# Binder Positions Examined Against Pyridoxamine 5'-Phosphate Oxidase

The target was pyridoxamine 5'-phosphate oxidase from Cytophagales, possibly one domain of it.

Target sequence: MLRDLSPEVTDYILSNQFFGRIGCAANGQVLVLPVTYLYDGQAIYGQTREGAKTQLLRQNPAVCFEVDELCSPTCWRSVVVQGLYEELDGDDRLYAEQRLGPGRIAPYEAALADDAGSEHRKPLVVYRIRILSKTGRSEMKGDTNCLVSSPNQFGQSPAI

Starting binder sequence: NHRERRLRRLMRRYQELKEPFQEFLEEFEEKDENGEEISEEMRQEFRNYNSQLRSLREQMRAL

The two are predicted to dock like this:
Amino acid sequence: MLRDLSPEVTDYILSNQFFGRIGCAANGQVLVLPVTYLYDGQAIYGQTREGAKTQLLRQNPAVCFEVDELCSPTCWRSVVVQGLYEELDGDDRLYAEQRLGPGRIAPYEAALADDAGSEHRKPLVVYRIRILSKTGRSEMKGDTNCLVSSPNQFGQSPAI
Amino acid sequence: NHRERRLRRLMRRYQELKEPFQEFLEEFEEKDENGEEISEEMRQEFRNYNSQLRSLREQMRAL
């Protein structure tokens, strides 16, 4: 059955996952890229290298963010967020860094930085997405509870 | 070492909290799916669980 999720379940999904997708657009260009993130109950935080994503978001801070829990073609939950991108400095940056973990970015971004040949590295861009709206959707076959049938693992990490 | 012991303690606390939360979530989801009213007390309990689990995940991430 397809349905809208309650605010509490929507909030839980954002809190329980750690990997999502950012959609951004400026000057006729559109990108959808995977990112790691942390949701603190109020906003979504991330770290990233400078690149096409930050260039677009600096021109147009309107962002779409998506995260999901997938069990099967008929058992899934998804959250879509409309928000505004903001780069952080000062105390706001420190707050985010402490929660995100130093230097933790999406694996593909880490690989690109290592291959760039730079002898020094620029500081990461630490950012926040201010949430304007969030919408949760799910499909579950009648007798199946996705959260019970496929309990989420620790959504924040592989173990260190 | 100290980091590994701390991580193990945090993971254990996380699992101990998550087990009763999963039972609670089943009840919450059943009511929500059936169109039953969910009391403010039950909604607050959900938010309390979610906040505690989030805090533990943040602590583990910081190690």

All structures and binding outcomes described here were computed; nothing was measured.

## First helix: positions 7 and 29

L7M, near the start of the binder's first helix, was classified by prediction as affinity-neutral against the starting sequence, which remained the template. The binder's Leu7 had only grazed Ile160, in a loop of the target, and Met7 made no steady contact at all. Elsewhere, the binder's Arg54 gained packing against the target's Ser15 and Gly41. One hydrophobic side chain had replaced another where there was little contact to begin with, which may be why so little changed.

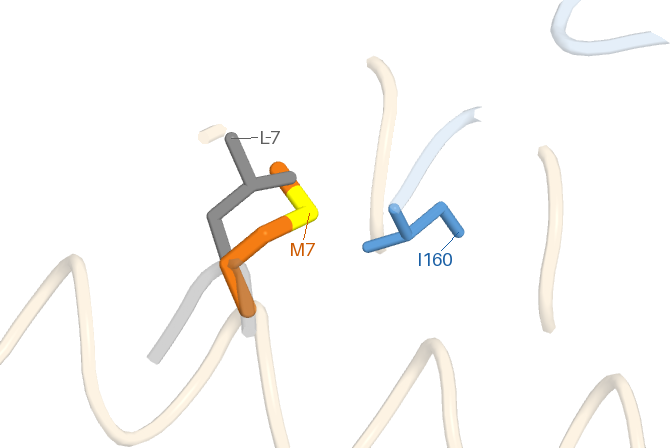
Close-up of L7M, with the old side chain in gray, the new one in orange and the target's Ile160 in blue. These views use one predicted model apiece and draw its polar contacts as dashes; the description keeps to bonds found in a majority of the models.

The complex between the target and the E29W variant was predicted to bind less tightly than the template, so Glu29 was kept. This residue lies toward the end of the first helix. It formed salt bridges with Arg3 and Arg77, both on strands of the target, and packed against the target's Leu147. Trp29 could not be placed with confidence, so its contacts are unknown. A likely reason for the loss is charge: tryptophan is neutral and cannot form a salt bridge with either arginine.

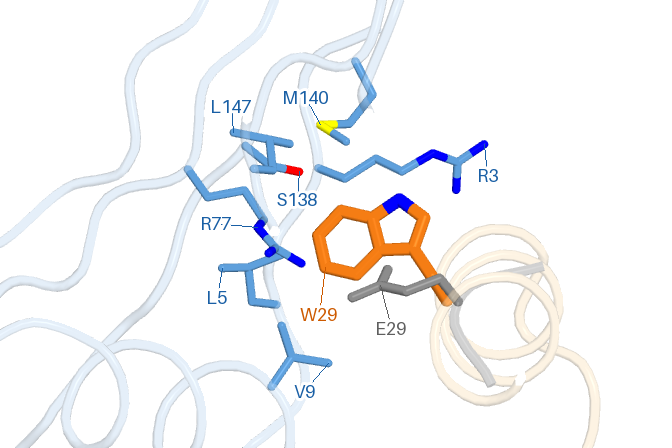
Close-up of E29W, with the target's Arg3, Leu5, Val9, Arg77, Ser138, Met140 and Leu147.

## Second helix: positions 43 and 50

Assessed next was R43N, in the binder's second helix; the variant was predicted to underperform the template, which was left unchanged. Arg43 packed against Glu8, on a helix of the target, and formed a salt bridge with it. The model gave no reliable placement for Asn43. Asparagine carries no charge, so the loss of attraction to Glu8 probably contributed.

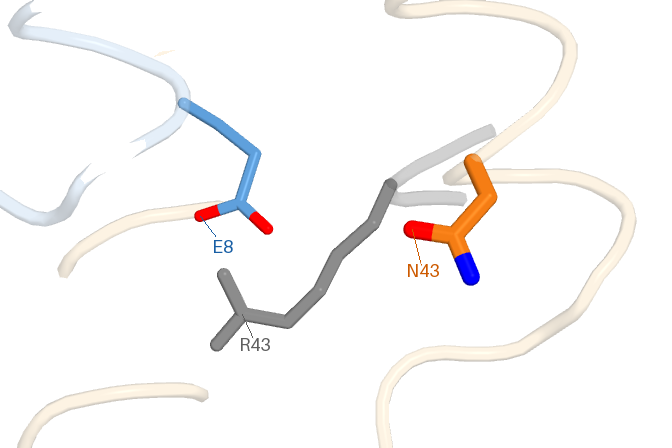
Close-up of R43N, with the target's Glu8.

The double replacement R43N/N50M was classified as affinity-reducing by prediction, and neither change was kept. In the template, Arg43 held its salt bridge with the target's Glu8, while Asn50, about two helical turns further along, hydrogen-bonded to the target's Asp11 and packed against its Tyr12. Neither new side chain was positioned confidently. R43N had already been unfavorable alone, so the pair does not show what N50M did by itself.

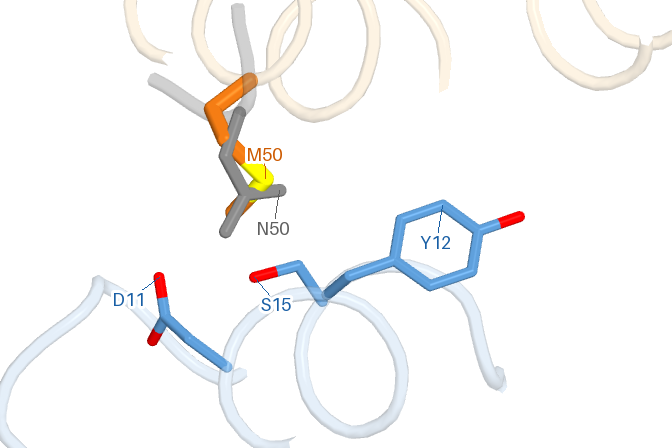
Close-up of N50M, with the target's Asp11, Tyr12 and Ser15.

## Second helix: position 58

The complex between the target and the E58L variant was predicted to bind far more tightly than the template, and E58L was carried forward into a new one. Glu58, toward the end of the second helix, had formed a salt bridge with the target's Arg99. Leu58 packed instead against Leu38 and Asp40, in a loop of the target. The modelled pose shifted: the binder's Arg54 now packed against Gly41 and its Arg61 against Arg99, while Arg57 lost its packing on Asn16. The gain plausibly reflects hydrophobic contact between Leu58 and Leu38, which appears to have outweighed the lost salt bridge.

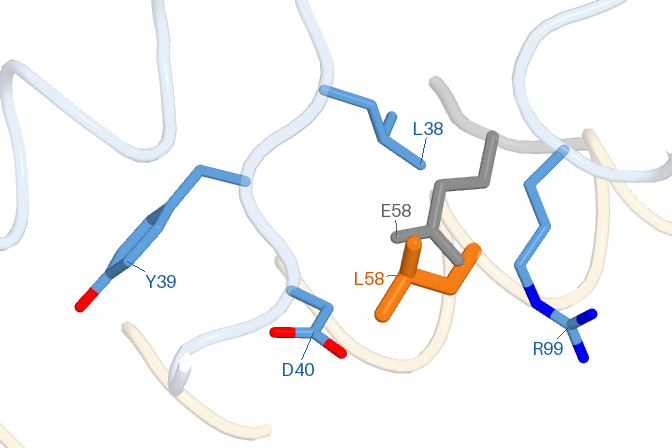
Close-up of E58L, with the target's Leu38, Tyr39, Asp40 and Arg99.

## Second helix: position 50

With Leu58 in place, N50V was assessed; the binder was predicted to perform like the template, and Asn50 stayed. Asn50 had combined a hydrogen bond to the target's Asp11 with packing on Tyr12. Val50 kept only the packing, in a slightly shifted pose. The hydrogen bond therefore seems dispensable in the model, perhaps because valine's hydrophobic side chain suited the tyrosine well enough to make up for it.

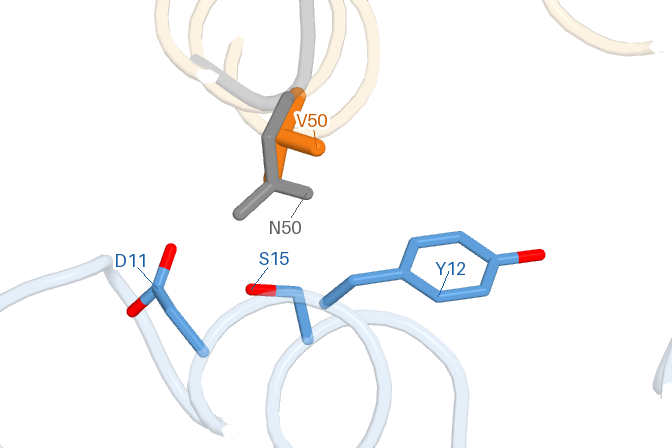
Close-up of N50V, with the target's Asp11, Tyr12 and Ser15.

N50T, at the same position, was classified as affinity-reducing by prediction, and the template again kept Asn50. Like valine, Thr50 packed against the target's Tyr12 and lacked the hydrogen bond to Asp11. The binder, however, settled into a different modelled pose. Since Val50 and Thr50 were listed with the same contact, that contact does not explain why their outcomes differed.

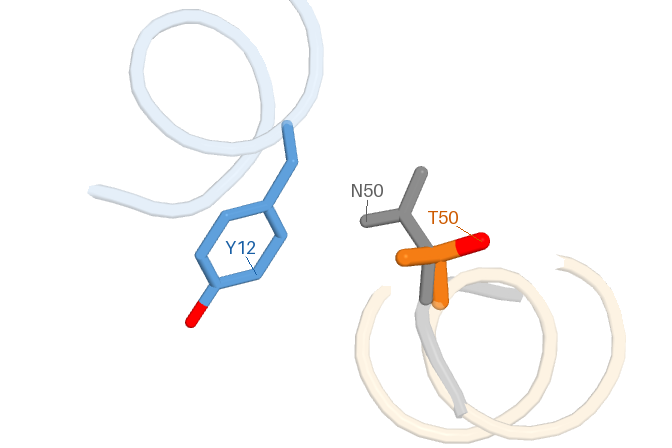
Close-up of N50T, with the old binder laid onto the new pose and the target's Tyr12 shown.

## Helix ends: positions 32 and 62

The complex between the target and the D32A/A62L variant was predicted to bind far less tightly than the template, and both changes were dropped. Asp32, near the end of the first helix, had formed a salt bridge with the target's Arg3 and packed on Ser6; Ala32 only grazed Ser6. Ala62, near the binder's C-terminus, had packed on the target's Gln98 and hydrogen-bonded to it through its own backbone, whereas Leu62 made only slight contact with Arg104.

The pose also shifted. The binder's Lys18 gained a salt bridge with the target's Glu69, Glu19 gained packing on Val148, and Gln22 gained a hydrogen bond to Arg77. Against that, Glu29 lost its salt bridge with Arg77, Arg43 its packing on Glu8, and Arg47 its salt bridge with Glu8. Losing the negative charge beside Arg3 may have hurt, but the two replacements cannot be separated here.

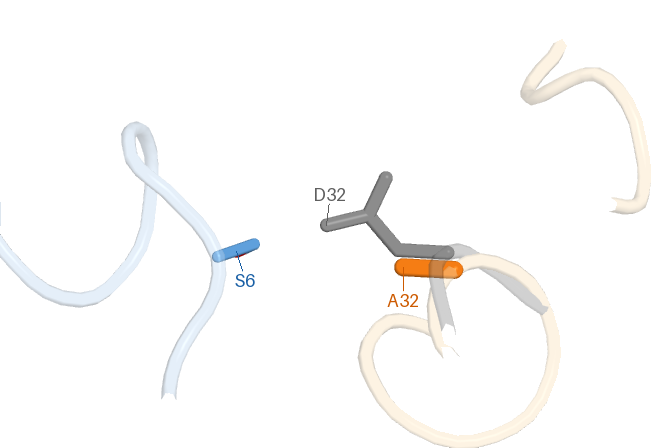
Close-up of D32A, with the old binder laid onto the new pose and the target's Ser6 shown.

## First helix: positions 7, 26 and 25

Assessed together were L7Q/E26Q, both in the first helix; the binder was predicted to outperform the template, and both replacements were carried forward. Neither Leu7 nor Glu26 had held a steady contact with the target in the template. Gln7 only grazed the target's Ile160, and Gln26 still made no steady contact. The contacts therefore do not account for the improvement, nor do they show which replacement was responsible.

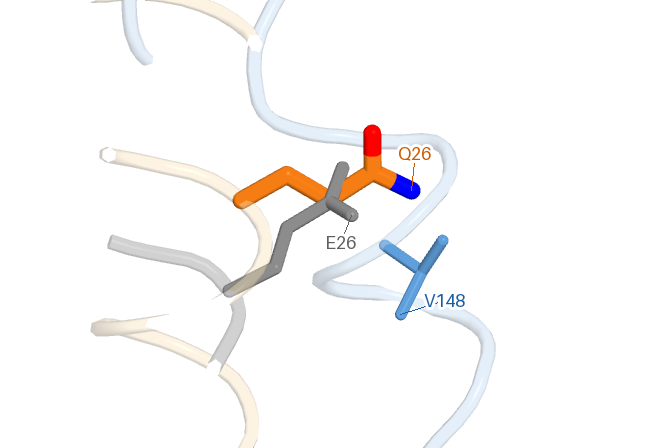
Close-up of E26Q, with the target's Val148.

L25K, one residue before Gln26, was classified as affinity-enhancing by prediction and joined the template. Leu25 had packed against the target's Tyr12, and Lys25 did the same. The only other listed change was new packing between the binder's Asp32 and Val9, on the same target helix as Tyr12. That is a small difference, and it leaves the source of the gain uncertain.

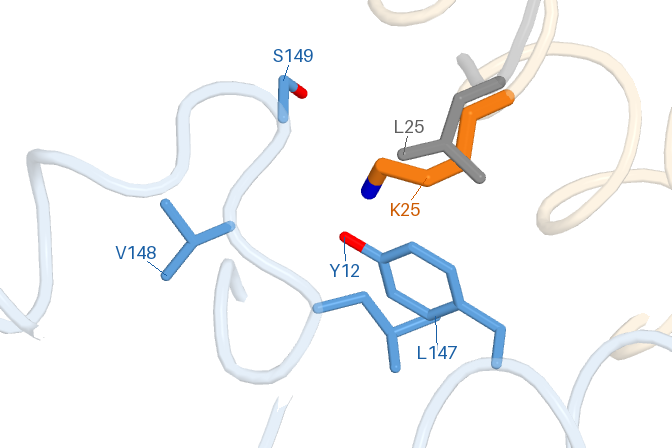
Close-up of L25K, with the target's Tyr12, Leu147, Val148 and Ser149.

## Second helix: position 58 again

The complex between the target and the L58A variant was predicted to bind less tightly than the template, so Leu58 was retained. Leu58 had packed on the target's Leu38 and Asp40, but Ala58 had no steady contact. The binder's Arg61 also lost its packing on Arg99 and its hydrogen bond to that residue's backbone, and Asp32 lost its packing on Val9. New contacts appeared from Glu33 to Arg3 and from Asn50 and Arg54 to Ser15, without rescuing the prediction. Alanine is probably too small to fill leucine's place beside the loop.

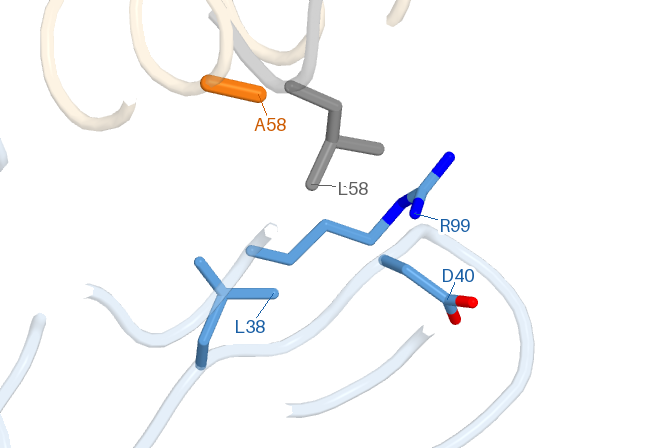
Close-up of L58A, with the target's Leu38, Asp40 and Arg99.

## First helix: positions 22 and 21

Assessed in the middle of the first helix, Q22P gave a binder predicted to underperform the template by a wide margin, and Gln22 was kept. Gln22 itself had only a slight contact with the target's Ser149, and Pro22 had none that was steady. The wider pose shifted: Met11 lost its packing on the target's Ile160, Asp32 on Val9 and Arg47 on Glu8. Lys25 came near the like-charged Arg77, although Glu33 gained a salt bridge with Arg3 and Tyr49 packed on Tyr12. Proline disfavors the interior of a helix, so the damage probably came through the binder's own shape.

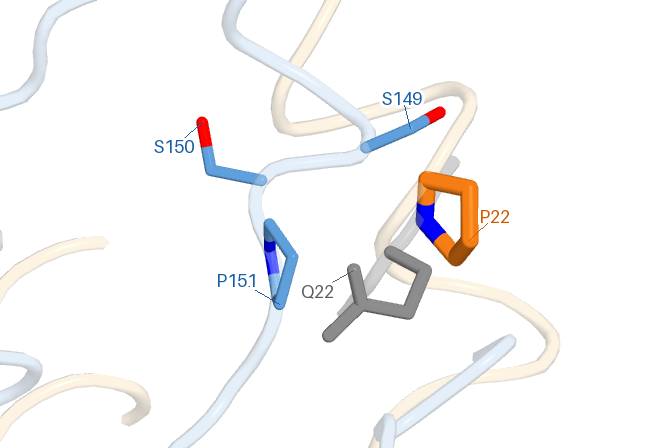
Close-up of Q22P, with the target's Ser149, Ser150 and Pro151.

F21L, one residue earlier, was classified as strongly affinity-reducing by prediction, and the template kept Phe21. The phenylalanine had packed on the target's Tyr12; Leu21 made no steady contact. The binder's Met11 also lost its packing on Ile160. Leucine is hydrophobic too, so hydrophobic character alone was apparently not enough, and the larger aromatic ring seems to have mattered.

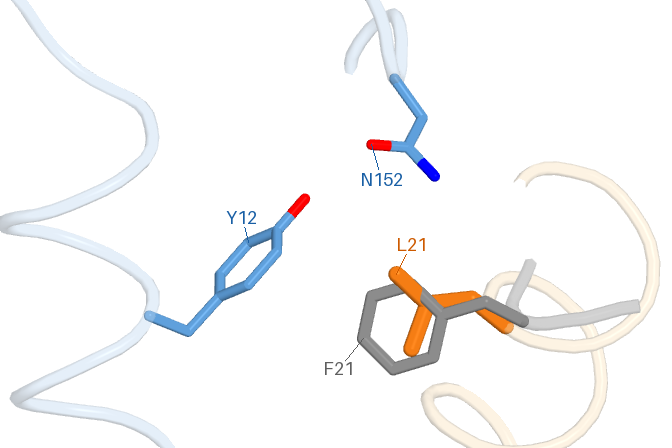
Close-up of F21L, with the target's Tyr12 and Asn152.

## Second helix: position 43 again

The complex between the target and the R43K variant was predicted to bind as tightly as the template, which was left as it was. Arg43 had both packed on the target's Glu8 and formed a salt bridge with it. Lys43 kept the packing, though no salt bridge was listed. Lysine still places a positive charge near Glu8, which may be why it was tolerated where the neutral asparagine was not.

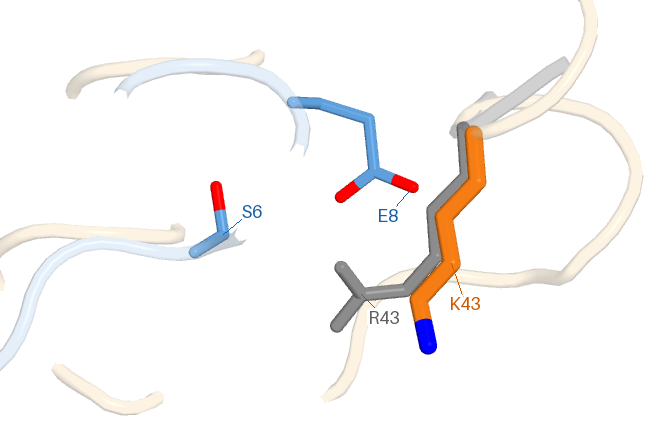
Close-up of R43K, with the target's Ser6 and Glu8.

## First helix: position 32 again

Assessed alone, D32H gave a binder predicted to underperform the template by a wide margin, and Asp32 stayed. Asp32 had hydrogen-bonded to both the backbone and the side chain of the target's Ser6, and had packed on Ser6 and Val9. His32 hydrogen-bonded to the backbones of Asp4 and Ser6 and still packed on Ser6, so local contact was not lost altogether.

The pose shifted, however. The binder's Met11, Glu33 and Arg47 lost packing on Ile160, Met140 and Glu8, while Glu29 gained packing on Val9 and Arg54 on Ser15. Histidine lacks aspartate's negative charge, which may matter near a target strand that carries Arg3.

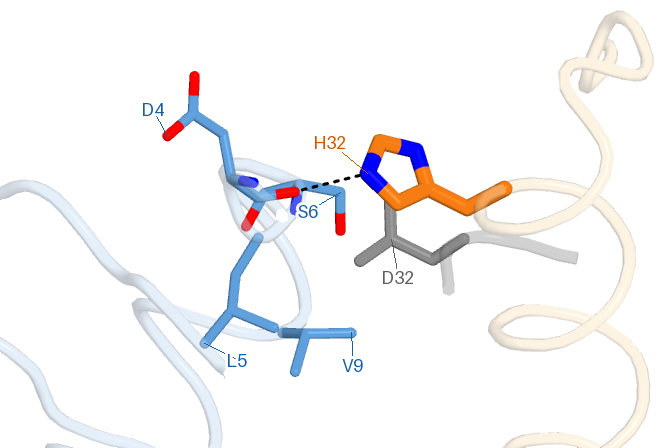
Close-up of D32H, with the target's Asp4, Leu5, Ser6 and Val9.

## The helix pair: positions 50, 28 and 46

N50Y was classified as strongly affinity-reducing by prediction, and Asn50 was kept. Tyr50 preserved the hydrogen bond to the target's Asp11 and the packing on Tyr12, and it added packing on Asp11. Around it, Met11 lost its contact with Ile160, Phe46 with Val9 and Arg54 with Tyr39, while Leu58 gained packing on Arg99 and Arg61 on Leu38. Tyrosine's bulk may have disturbed these neighbors, even though its own contacts looked favorable.

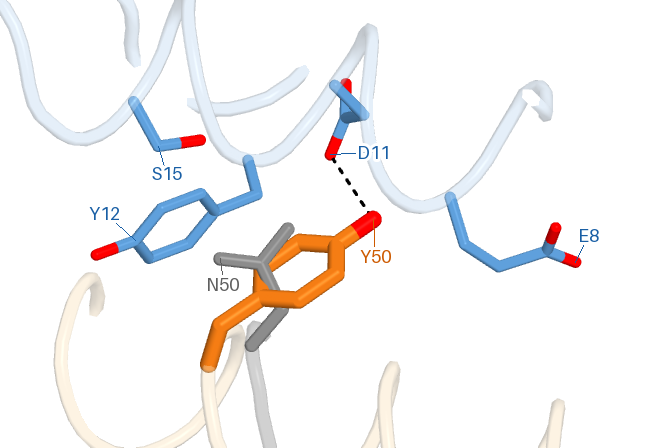
Close-up of N50Y, with the target's Glu8, Asp11, Tyr12 and Ser15.

The complex between the target and the F28S/F46R variant was predicted to bind far less tightly than the template, and neither change was adopted. Phe28, on the first helix, had packed on the target's Glu8 and Val9. Phe46, on the second, had packed on Glu8, Val9 and Tyr12. Neither Ser28 nor Arg46 was placed confidently. Removing two hydrophobic aromatic rings from this shared patch probably weakened it, but the share of each replacement is unknown.

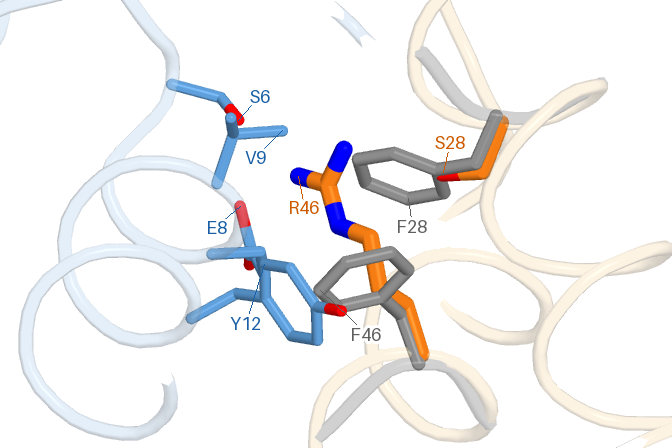
Close-up of F46R/F28S, laid onto the earlier design's pose, with the target's Ser6, Glu8, Val9 and Tyr12.

## The resulting design

The best design overall was the template carrying L7Q/L25K/E26Q/E58L, predicted to bind far more tightly than the starting sequence.

Final binder sequence: NHRERRQRRLMRRYQELKEPFQEFKQEFEEKDENGEEISEEMRQEFRNYNSQLRSLRLQMRAL

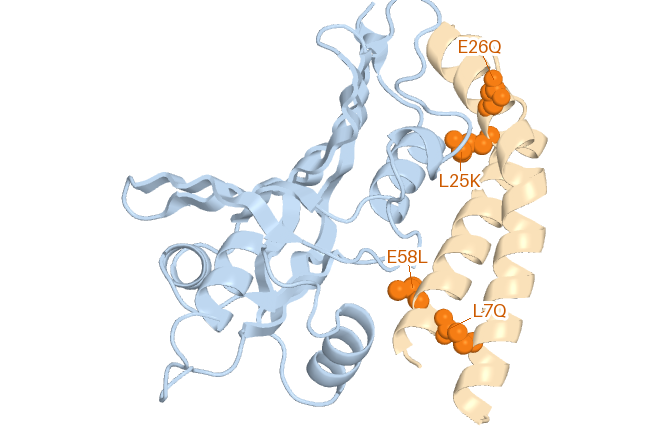
The whole final complex, with the target in pale blue, the binder in pale orange and the side chains that differ from the start as orange spheres.

## What this target wants from a binder

The predictions favored two helices presenting an aromatic center with charged residues around it. Against the target helix containing Glu8, Val9 and Tyr12, they favored phenylalanine at binder position 21, where leucine fell far short. They also favored keeping the phenylalanines at 28 and 46, although those two were only replaced together.

Charge mattered around that center. Position 43 favored a positive side chain facing Glu8, with arginine and lysine ranked alike and asparagine lower. Position 29 favored glutamate, near Arg3 and Arg77, over tryptophan. Position 32 favored aspartate: histidine was far worse alone, and alanine was far worse in company with A62L. Arg47, Arg54, Arg57 and Arg61 also made polar contacts in the final model, but they were never varied, so their importance is untested.

Position 58 favored leucine, beside the target's Leu38 and Asp40, over both glutamate and alanine. Position 50 favored asparagine or valine; threonine was worse, tyrosine far worse, and methionine was seen only alongside R43N. Lysine was preferred to leucine at position 25, and the glutamines at 7 and 26 helped as a pair, though the contacts explain neither result.

The predictions advise against proline at position 22 within the first helix, neutral side chains at 29 and 43, loss of the aspartate at 32, and a bulky ring at 50. They also caution against judging a replacement by its own contacts alone, since Tyr50 kept its contacts and still ranked far worse.